# Antibody mutations at the NlpD interface

The target is murein hydrolase activator NlpD from Betaproteobacteria: MAWAWPTEGKMTKGYSDSNKGIEISGRMGQPVLAAGDGKVVYSGAGLRGYGKLIIIKHNKTFLSAYAHNSQLLVKEGQTVKKGQKIAEMGNTDADQVKLHFEIRRYGKPVDPMQYLEHKS

The starting antibody Fv, numbered sequentially along each chain, is: VH: QVQLVQSGAEVKKPGASVKVSCKASGYTFTNYNVHWVRQAPGQGLEWMGETNPYDGSTTYNEKFKGKATMTRDTSTSTAYMELSSLRSEDTAVYYCTISRRSSPALHYWGQGTLVTVSS VL: DIVMTQTPLSLSVTPGQPASISCRSSQSLVDPLGDNVLEWYLQKPGQSPKLLIYKASNRASGVPDRFSGSGSGTDFTLKISRVEAEDVGVYYCFQPLDKIDTFGQGTKLEIK

All structures and binding outcomes here come from computation rather than measurement.

## Around CDR-L1

What happens when the starting design, the first template, receives heavy-chain S102T and light-chain P32L/D35N?

The variant comes out far behind in the prediction. In the template's CDR-L1, Pro32 rests against target Tyr42 and Leu47, and Asp35 forms a salt bridge with target Arg104. Heavy-chain Ser102 in CDR-H3 grazes target Gly49 and Asp93. Neutralizing the aspartate may be costly, but the variant cannot be placed reliably on the target, and any of the mutations could be responsible.

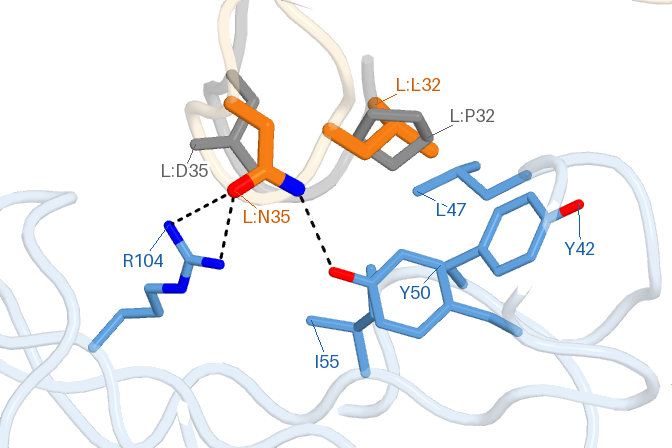
Light-chain P32L/D35N with target Tyr42, Leu47 and Arg104, showing old side chains in gray, new ones in orange and target residues in blue. Throughout, dashed lines are the polar contacts of just the one model drawn; the text counts only contacts that most of the models share.

How does light-chain P32K fare alone?

It comes out ahead in the prediction and becomes the template. Lysine lies against target Tyr42 and Leu47 as proline did, which its long hydrocarbon stem allows, while neighboring light-chain Leu33 loses its packing against target Arg104. These contacts do not explain the gain.

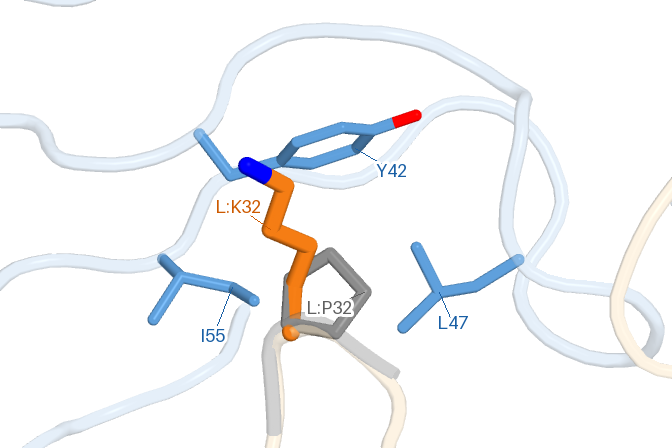
Light-chain P32K with target Tyr42, Leu47 and Ile55.

What follows from adding heavy-chain V34T/H107I and light-chain L97Y?

The prediction puts this variant ahead, and all three mutations join the template. Heavy-chain positions 34 in CDR-H1 and 107 in CDR-H3 have no lasting target contact before or after. In CDR-L3, Leu97 brushes target Gly46, whereas its tyrosine replacement brushes target Arg48. The benefit may be indirect, perhaps through loop shape, and cannot be assigned to one mutation.

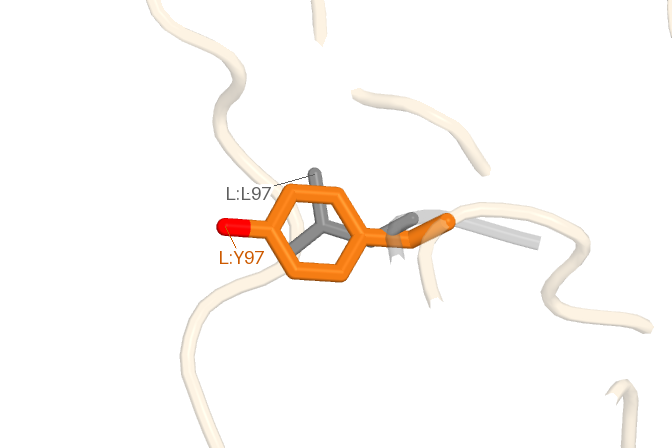
Light-chain L97Y, with no target residue near enough to draw.

Where does heavy-chain P53N with light-chain K32S/Y97L leave the design?

It falls far behind the template in the prediction. Heavy-chain position 53 in CDR-H2 makes no steady contact either way, and light-chain Ser32 still meets target Tyr42 and Leu47. Light-chain Leu97 skims target Gly46 as well as Arg48. Next to it, light-chain Pro96 loses its backbone hydrogen bond to target Arg48, a plausible cost of the combination.

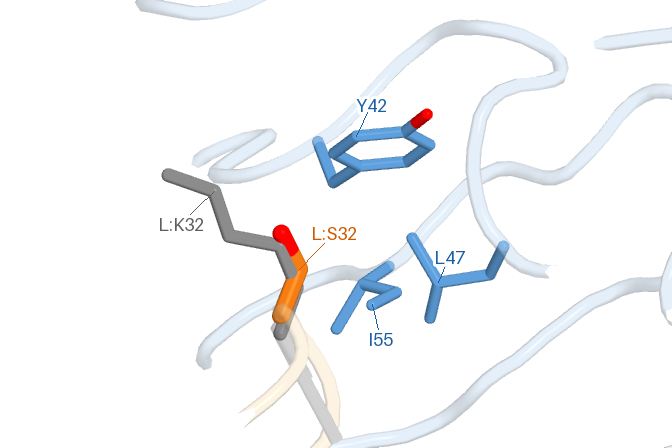
Light-chain K32S with target Tyr42, Leu47 and Ile55.

What is the effect of heavy-chain E50Y with light-chain D35Y/K99E?

This combination lands far behind in the prediction, with no dependable binding arrangement. In the template, heavy-chain Glu50 in CDR-H2 pairs with target Arg48, light-chain Asp35 pairs with target Arg104, and Lys99 in CDR-L3 only grazes target Arg48. Tyrosine is bulky and neutral, so losing both salt bridges is a likely explanation.

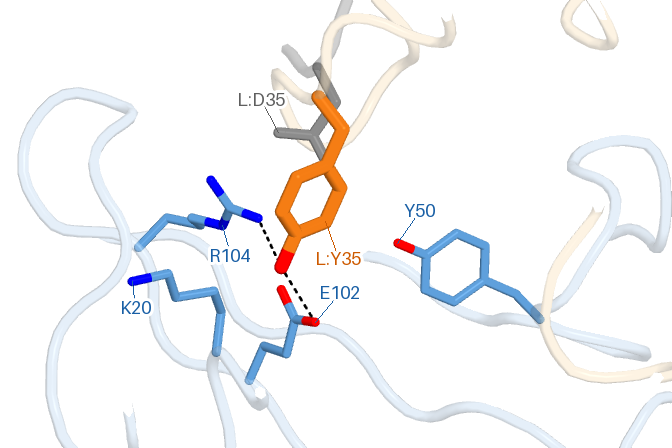
Light-chain D35Y with target Lys20, Tyr50, Glu102 and Arg104.

## CDR-H3 and the target loop around Asp93

How does the template respond to heavy-chain R101M in CDR-H3?

The variant comes out far behind in the prediction. The arginine sits against target Asp93 and hydrogen-bonds to the backbone of target Ala94. Methionine touches both residues, but its side chain cannot donate that bond. Since this mutation stands alone, it suggests that arginine's polar head matters, possibly also by bringing positive charge to an acidic loop.

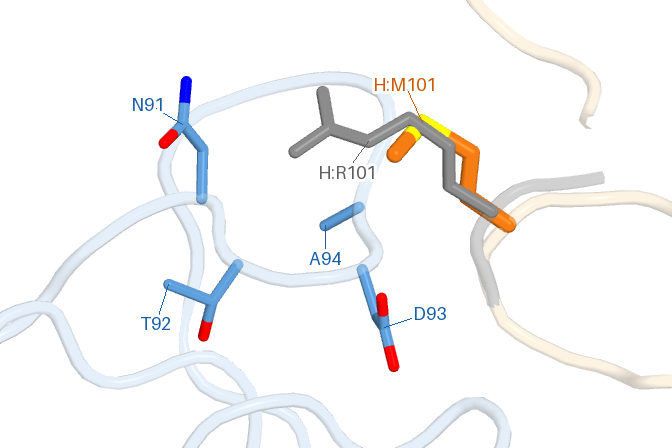
Heavy-chain R101M with target Asn91, Thr92, Asp93 and Ala94.

What about heavy-chain R101Y together with light-chain D35E/D101T?

In the prediction, it ends up far behind. Tyrosine replaces the arginine that bonds to target Ala94, glutamate lengthens the acid paired with target Arg104, and threonine removes the CDR-L3 charge paired with target Arg48. Each could disturb a polar contact, but the modelled complex is too uncertain to show the new interactions.

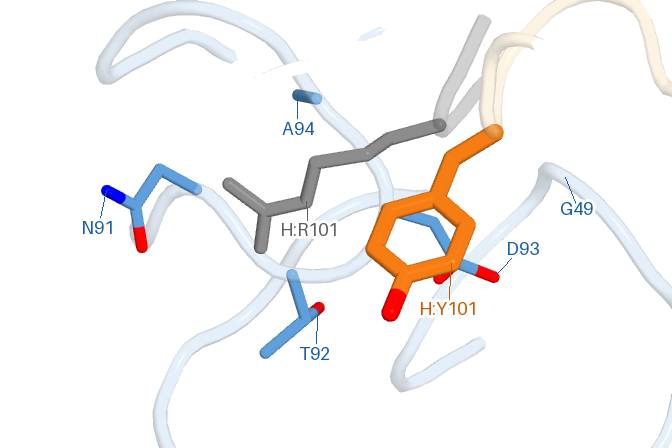
Heavy-chain R101Y, laid onto the template's pose, with target Gly49, Asp93 and Ala94.

How does heavy-chain R101S/S102T with light-chain Y54F compare?

It too comes out far behind in the prediction, without a reliable placement. Serine is probably too short to reproduce arginine's bond to target Ala94. Heavy-chain Ser102 shares a backbone-to-backbone hydrogen bond with target Asp93, which branched threonine might distort. Light-chain Tyr54, a framework residue, only brushes target Asp17, and the effect of removing its hydroxyl cannot be separated out.

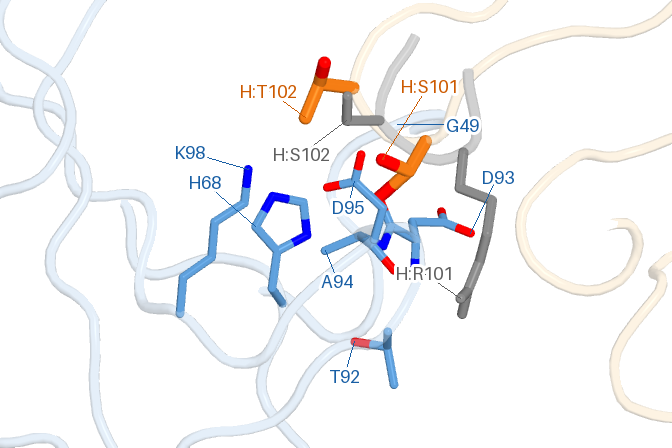
Heavy-chain R101S/S102T with target Gly49, Asp93, Ala94 and Asp95.

## The target surface around Leu47, Arg48 and Tyr50

What do heavy-chain Y54F and light-chain L33Y/Y54I do?

Together they put the variant far behind in the prediction. In the template, CDR-L1 Leu33 nestles among target Leu47, Tyr50 and Ile55. Heavy-chain Tyr54 in CDR-H2 and light-chain Tyr54 make only glancing contact with target Asn91 and Asp17, respectively. A larger, hydroxyl-bearing ring may fit leucine's hydrophobic site poorly, though no trustworthy structure emerges to confirm this.

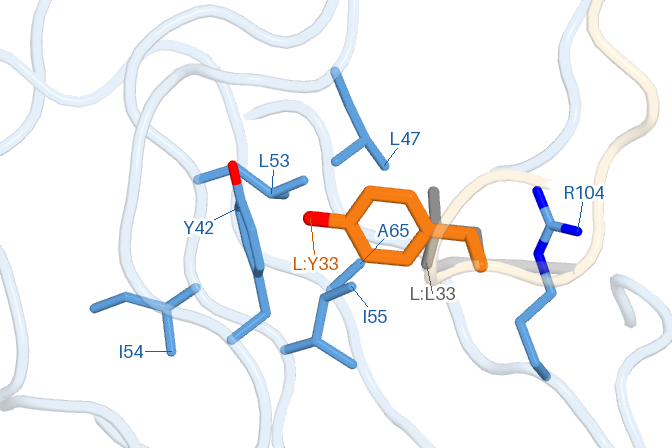
Light-chain L33Y, laid onto the template's pose, with target Tyr42, Leu47, Ile55 and Arg104.

What comes of heavy-chain P104W with light-chain P96E/K99Q?

The prediction leaves it far behind, with its position on the target unresolved. All three original residues border target Arg48: CDR-H3 Pro104 presses against it, CDR-L3 Pro96 hydrogen-bonds to it through the backbone, and light-chain Lys99 touches it lightly. Exchanging two rigid prolines for larger residues could crowd or reshape this site.

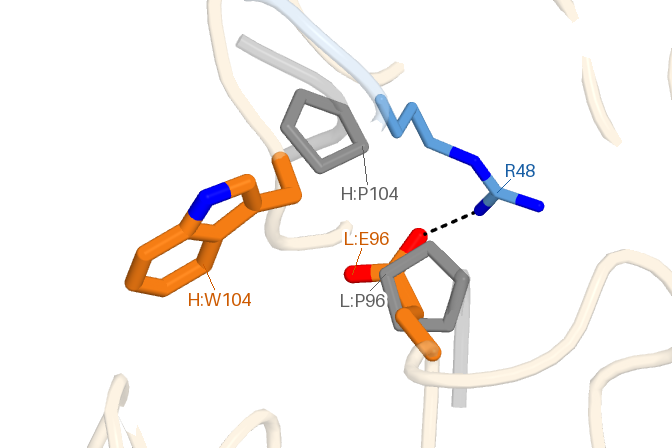
Heavy-chain P104W and light-chain P96E with target Arg48.

How does heavy-chain N31H with light-chain K55L/K99D turn out?

This variant comes out behind in the prediction. In CDR-H1, histidine retains asparagine's contact with target Asp95, and light-chain position 99 still skims target Arg48. In CDR-L2, Lys55 hydrogen-bonds to target Tyr50 but lies near the like-charged target Arg104; leucine instead rests against target Lys20. The lost bond may outweigh any relief of repulsion, although the other mutations could contribute.

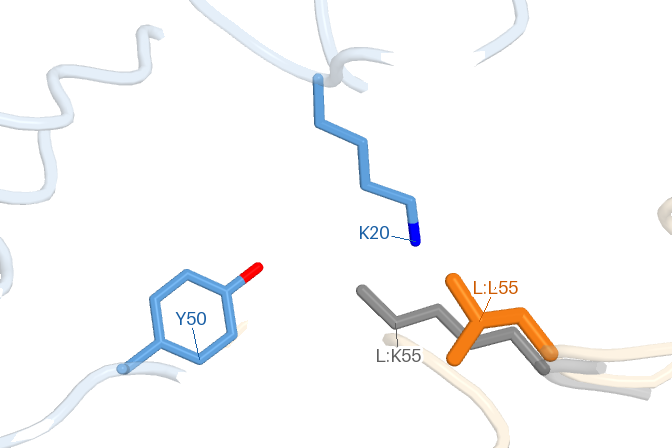
Light-chain K55L with target Lys20 and Tyr50.

What changes with heavy-chain E50D/S103R and light-chain N58P?

The design drops behind the template in the prediction. Heavy-chain Asp50 loses the salt bridge to target Arg48, presumably because it is shorter than glutamate. In CDR-H3, a serine grazing target Gly49 becomes an arginine near target Lys13, bringing positive charges together. CDR-L2 position 58 loses a faint contact with target Lys20. Heavy-chain Pro104 gains packing against target Gly49, apparently too little to compensate.

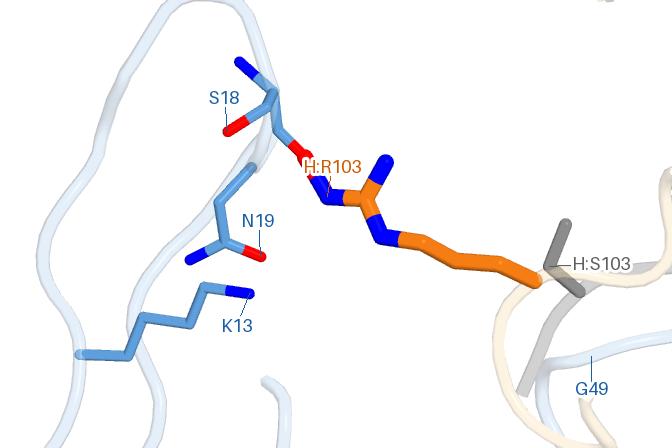
Heavy-chain S103R with target Lys13, Ser18, Asn19 and Gly49.

What does heavy-chain P104T do by itself?

It comes out about level in the prediction, so the template keeps proline. Threonine lies against target Arg48 just as proline does, suggesting that another compact side chain can serve here.

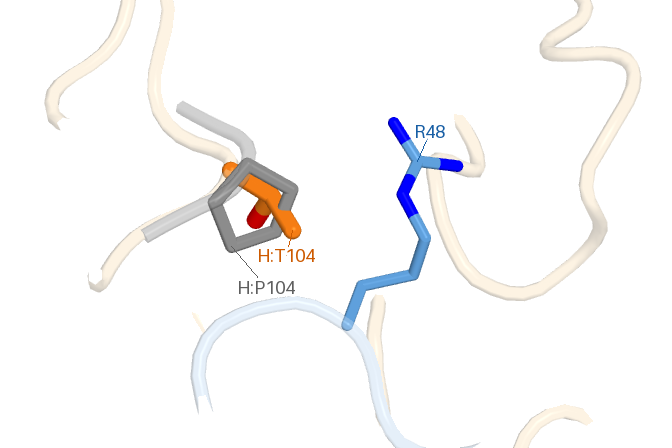
Heavy-chain P104T with target Arg48.

## The CDR-H3 and CDR-L1 contacts

How does heavy-chain S102I/S103D fare with light-chain K32M?

It trails far behind in the prediction and yields no convincing complex. In the template, heavy-chain Ser102 bonds to the backbone of target Asp93, heavy-chain Ser103 brushes target Gly49, and light-chain Lys32 meets target Tyr42 and Leu47. Isoleucine could disrupt the close backbone approach, aspartate could be repelled by the acidic target loop, and methionine gives up lysine's charge. These possibilities cannot be separated.

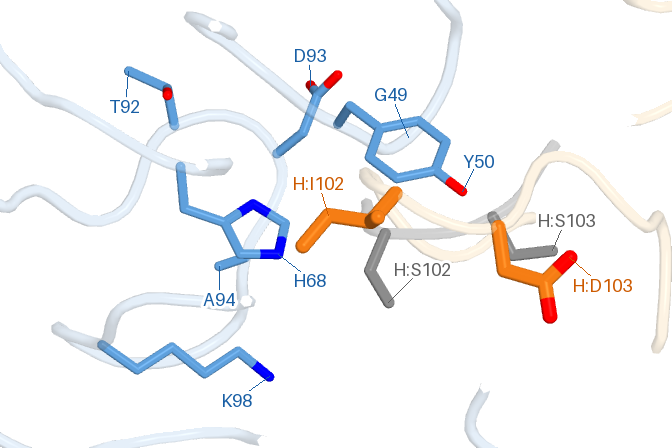
Heavy-chain S102I/S103D, laid onto the template's pose, with target Gly49, Tyr50 and Asp93.

What happens when heavy-chain P104T accompanies light-chain V30L/D31N?

The variant comes out ahead in the prediction, and all three mutations are carried forward. Heavy-chain Thr104 keeps the contact with target Arg48. In CDR-L1, position 30 still has no steady target contact, and Asn31 lies against target Leu47 as aspartate did. The new feature is a salt bridge from light-chain Lys32 to target Glu76; removing the adjacent negative charge may free the lysine to form it. Since P104T alone is about level, the light-chain pair probably contributes, but neither member is isolated.

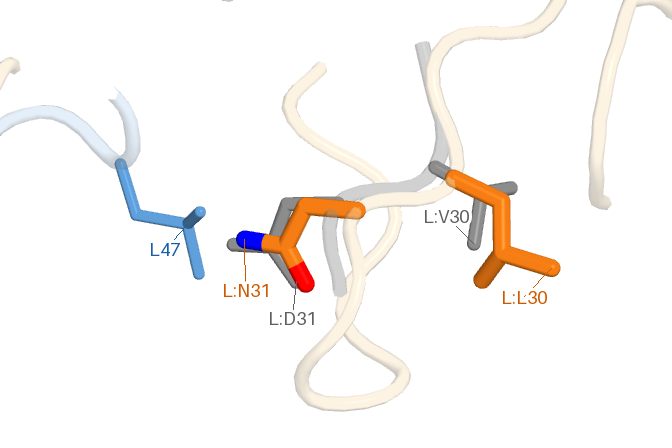
Light-chain V30L/D31N with target Leu47.

What does heavy-chain R101M do in this updated template?

Again it comes out far behind in the prediction. Methionine keeps contact with target Asp93 but loses the hydrogen bond to the backbone of target Ala94. The same result in two templates strengthens the inference that packing alone is insufficient here.

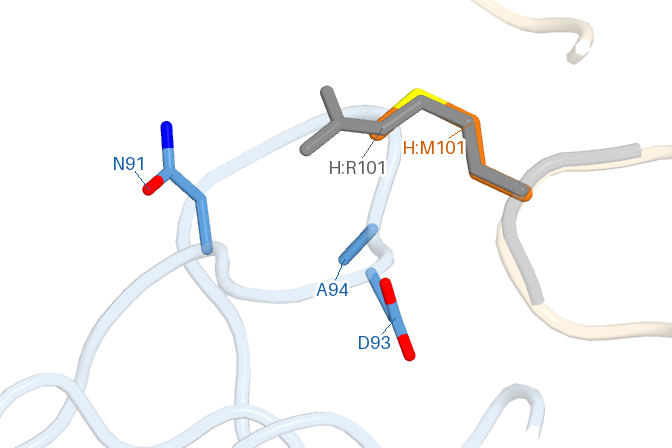
Heavy-chain R101M with target Asn91, Asp93 and Ala94.

## The whole interface

The best design carries heavy-chain V34T/P104T/H107I and light-chain V30L/D31N/P32K/L97Y. It comes out far ahead of the starting design in the prediction, with a confidently modelled interface.

Its sequence is: VH: QVQLVQSGAEVKKPGASVKVSCKASGYTFTNYNTHWVRQAPGQGLEWMGETNPYDGSTTYNEKFKGKATMTRDTSTSTAYMELSSLRSEDTAVYYCTISRRSSTALIYWGQGTLVTVSS VL: DIVMTQTPLSLSVTPGQPASISCRSSQSLLNKLGDNVLEWYLQKPGQSPKLLIYKASNRASGVPDRFSGSGSGTDFTLKISRVEAEDVGVYYCFQPYDKIDTFGQGTKLEIK

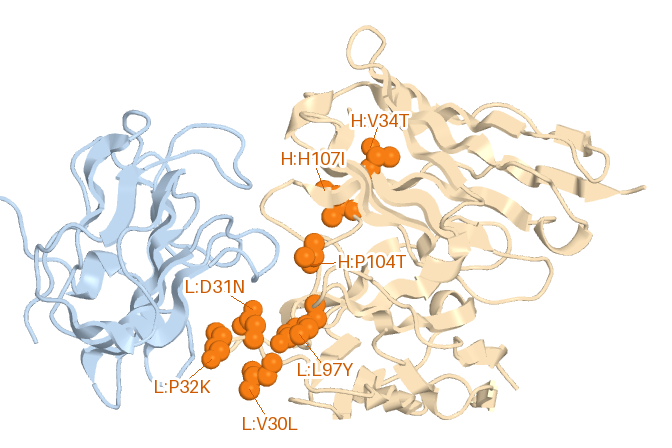
The final complex, with the target pale blue, the binder pale orange and side chains that differ from the start as orange spheres.

The predictions favor acids facing the target's arginines: heavy-chain Glu50 and light-chain Asp101 for target Arg48, and light-chain Asp35 for target Arg104. Reach appears to matter, since aspartate at heavy-chain position 50 loses the bridge. Target Arg48 is also held by the backbones of light-chain Pro96 and Asp98, and by a compact proline or threonine at heavy-chain position 104.

At the target's acidic loop, the favored residues are heavy-chain Arg101, the preference best supported by single mutations, and a small Ser102 pairing backbone to backbone, with heavy-chain Asn31 against target Asp95. Around target Leu47, the predictions favor light-chain Leu33 on the hydrophobic patch, beside a neutral Asn31 and a Lys32 that can reach target Glu76.

They disfavor variants that remove these salt bridges or hydrogen bonds, add bulk at light-chain position 33 or heavy-chain positions 102 and 104, or place positive charge near target Lys13. Most of those cautions rest on combined mutations, so they are less certain than the preference for heavy-chain Arg101.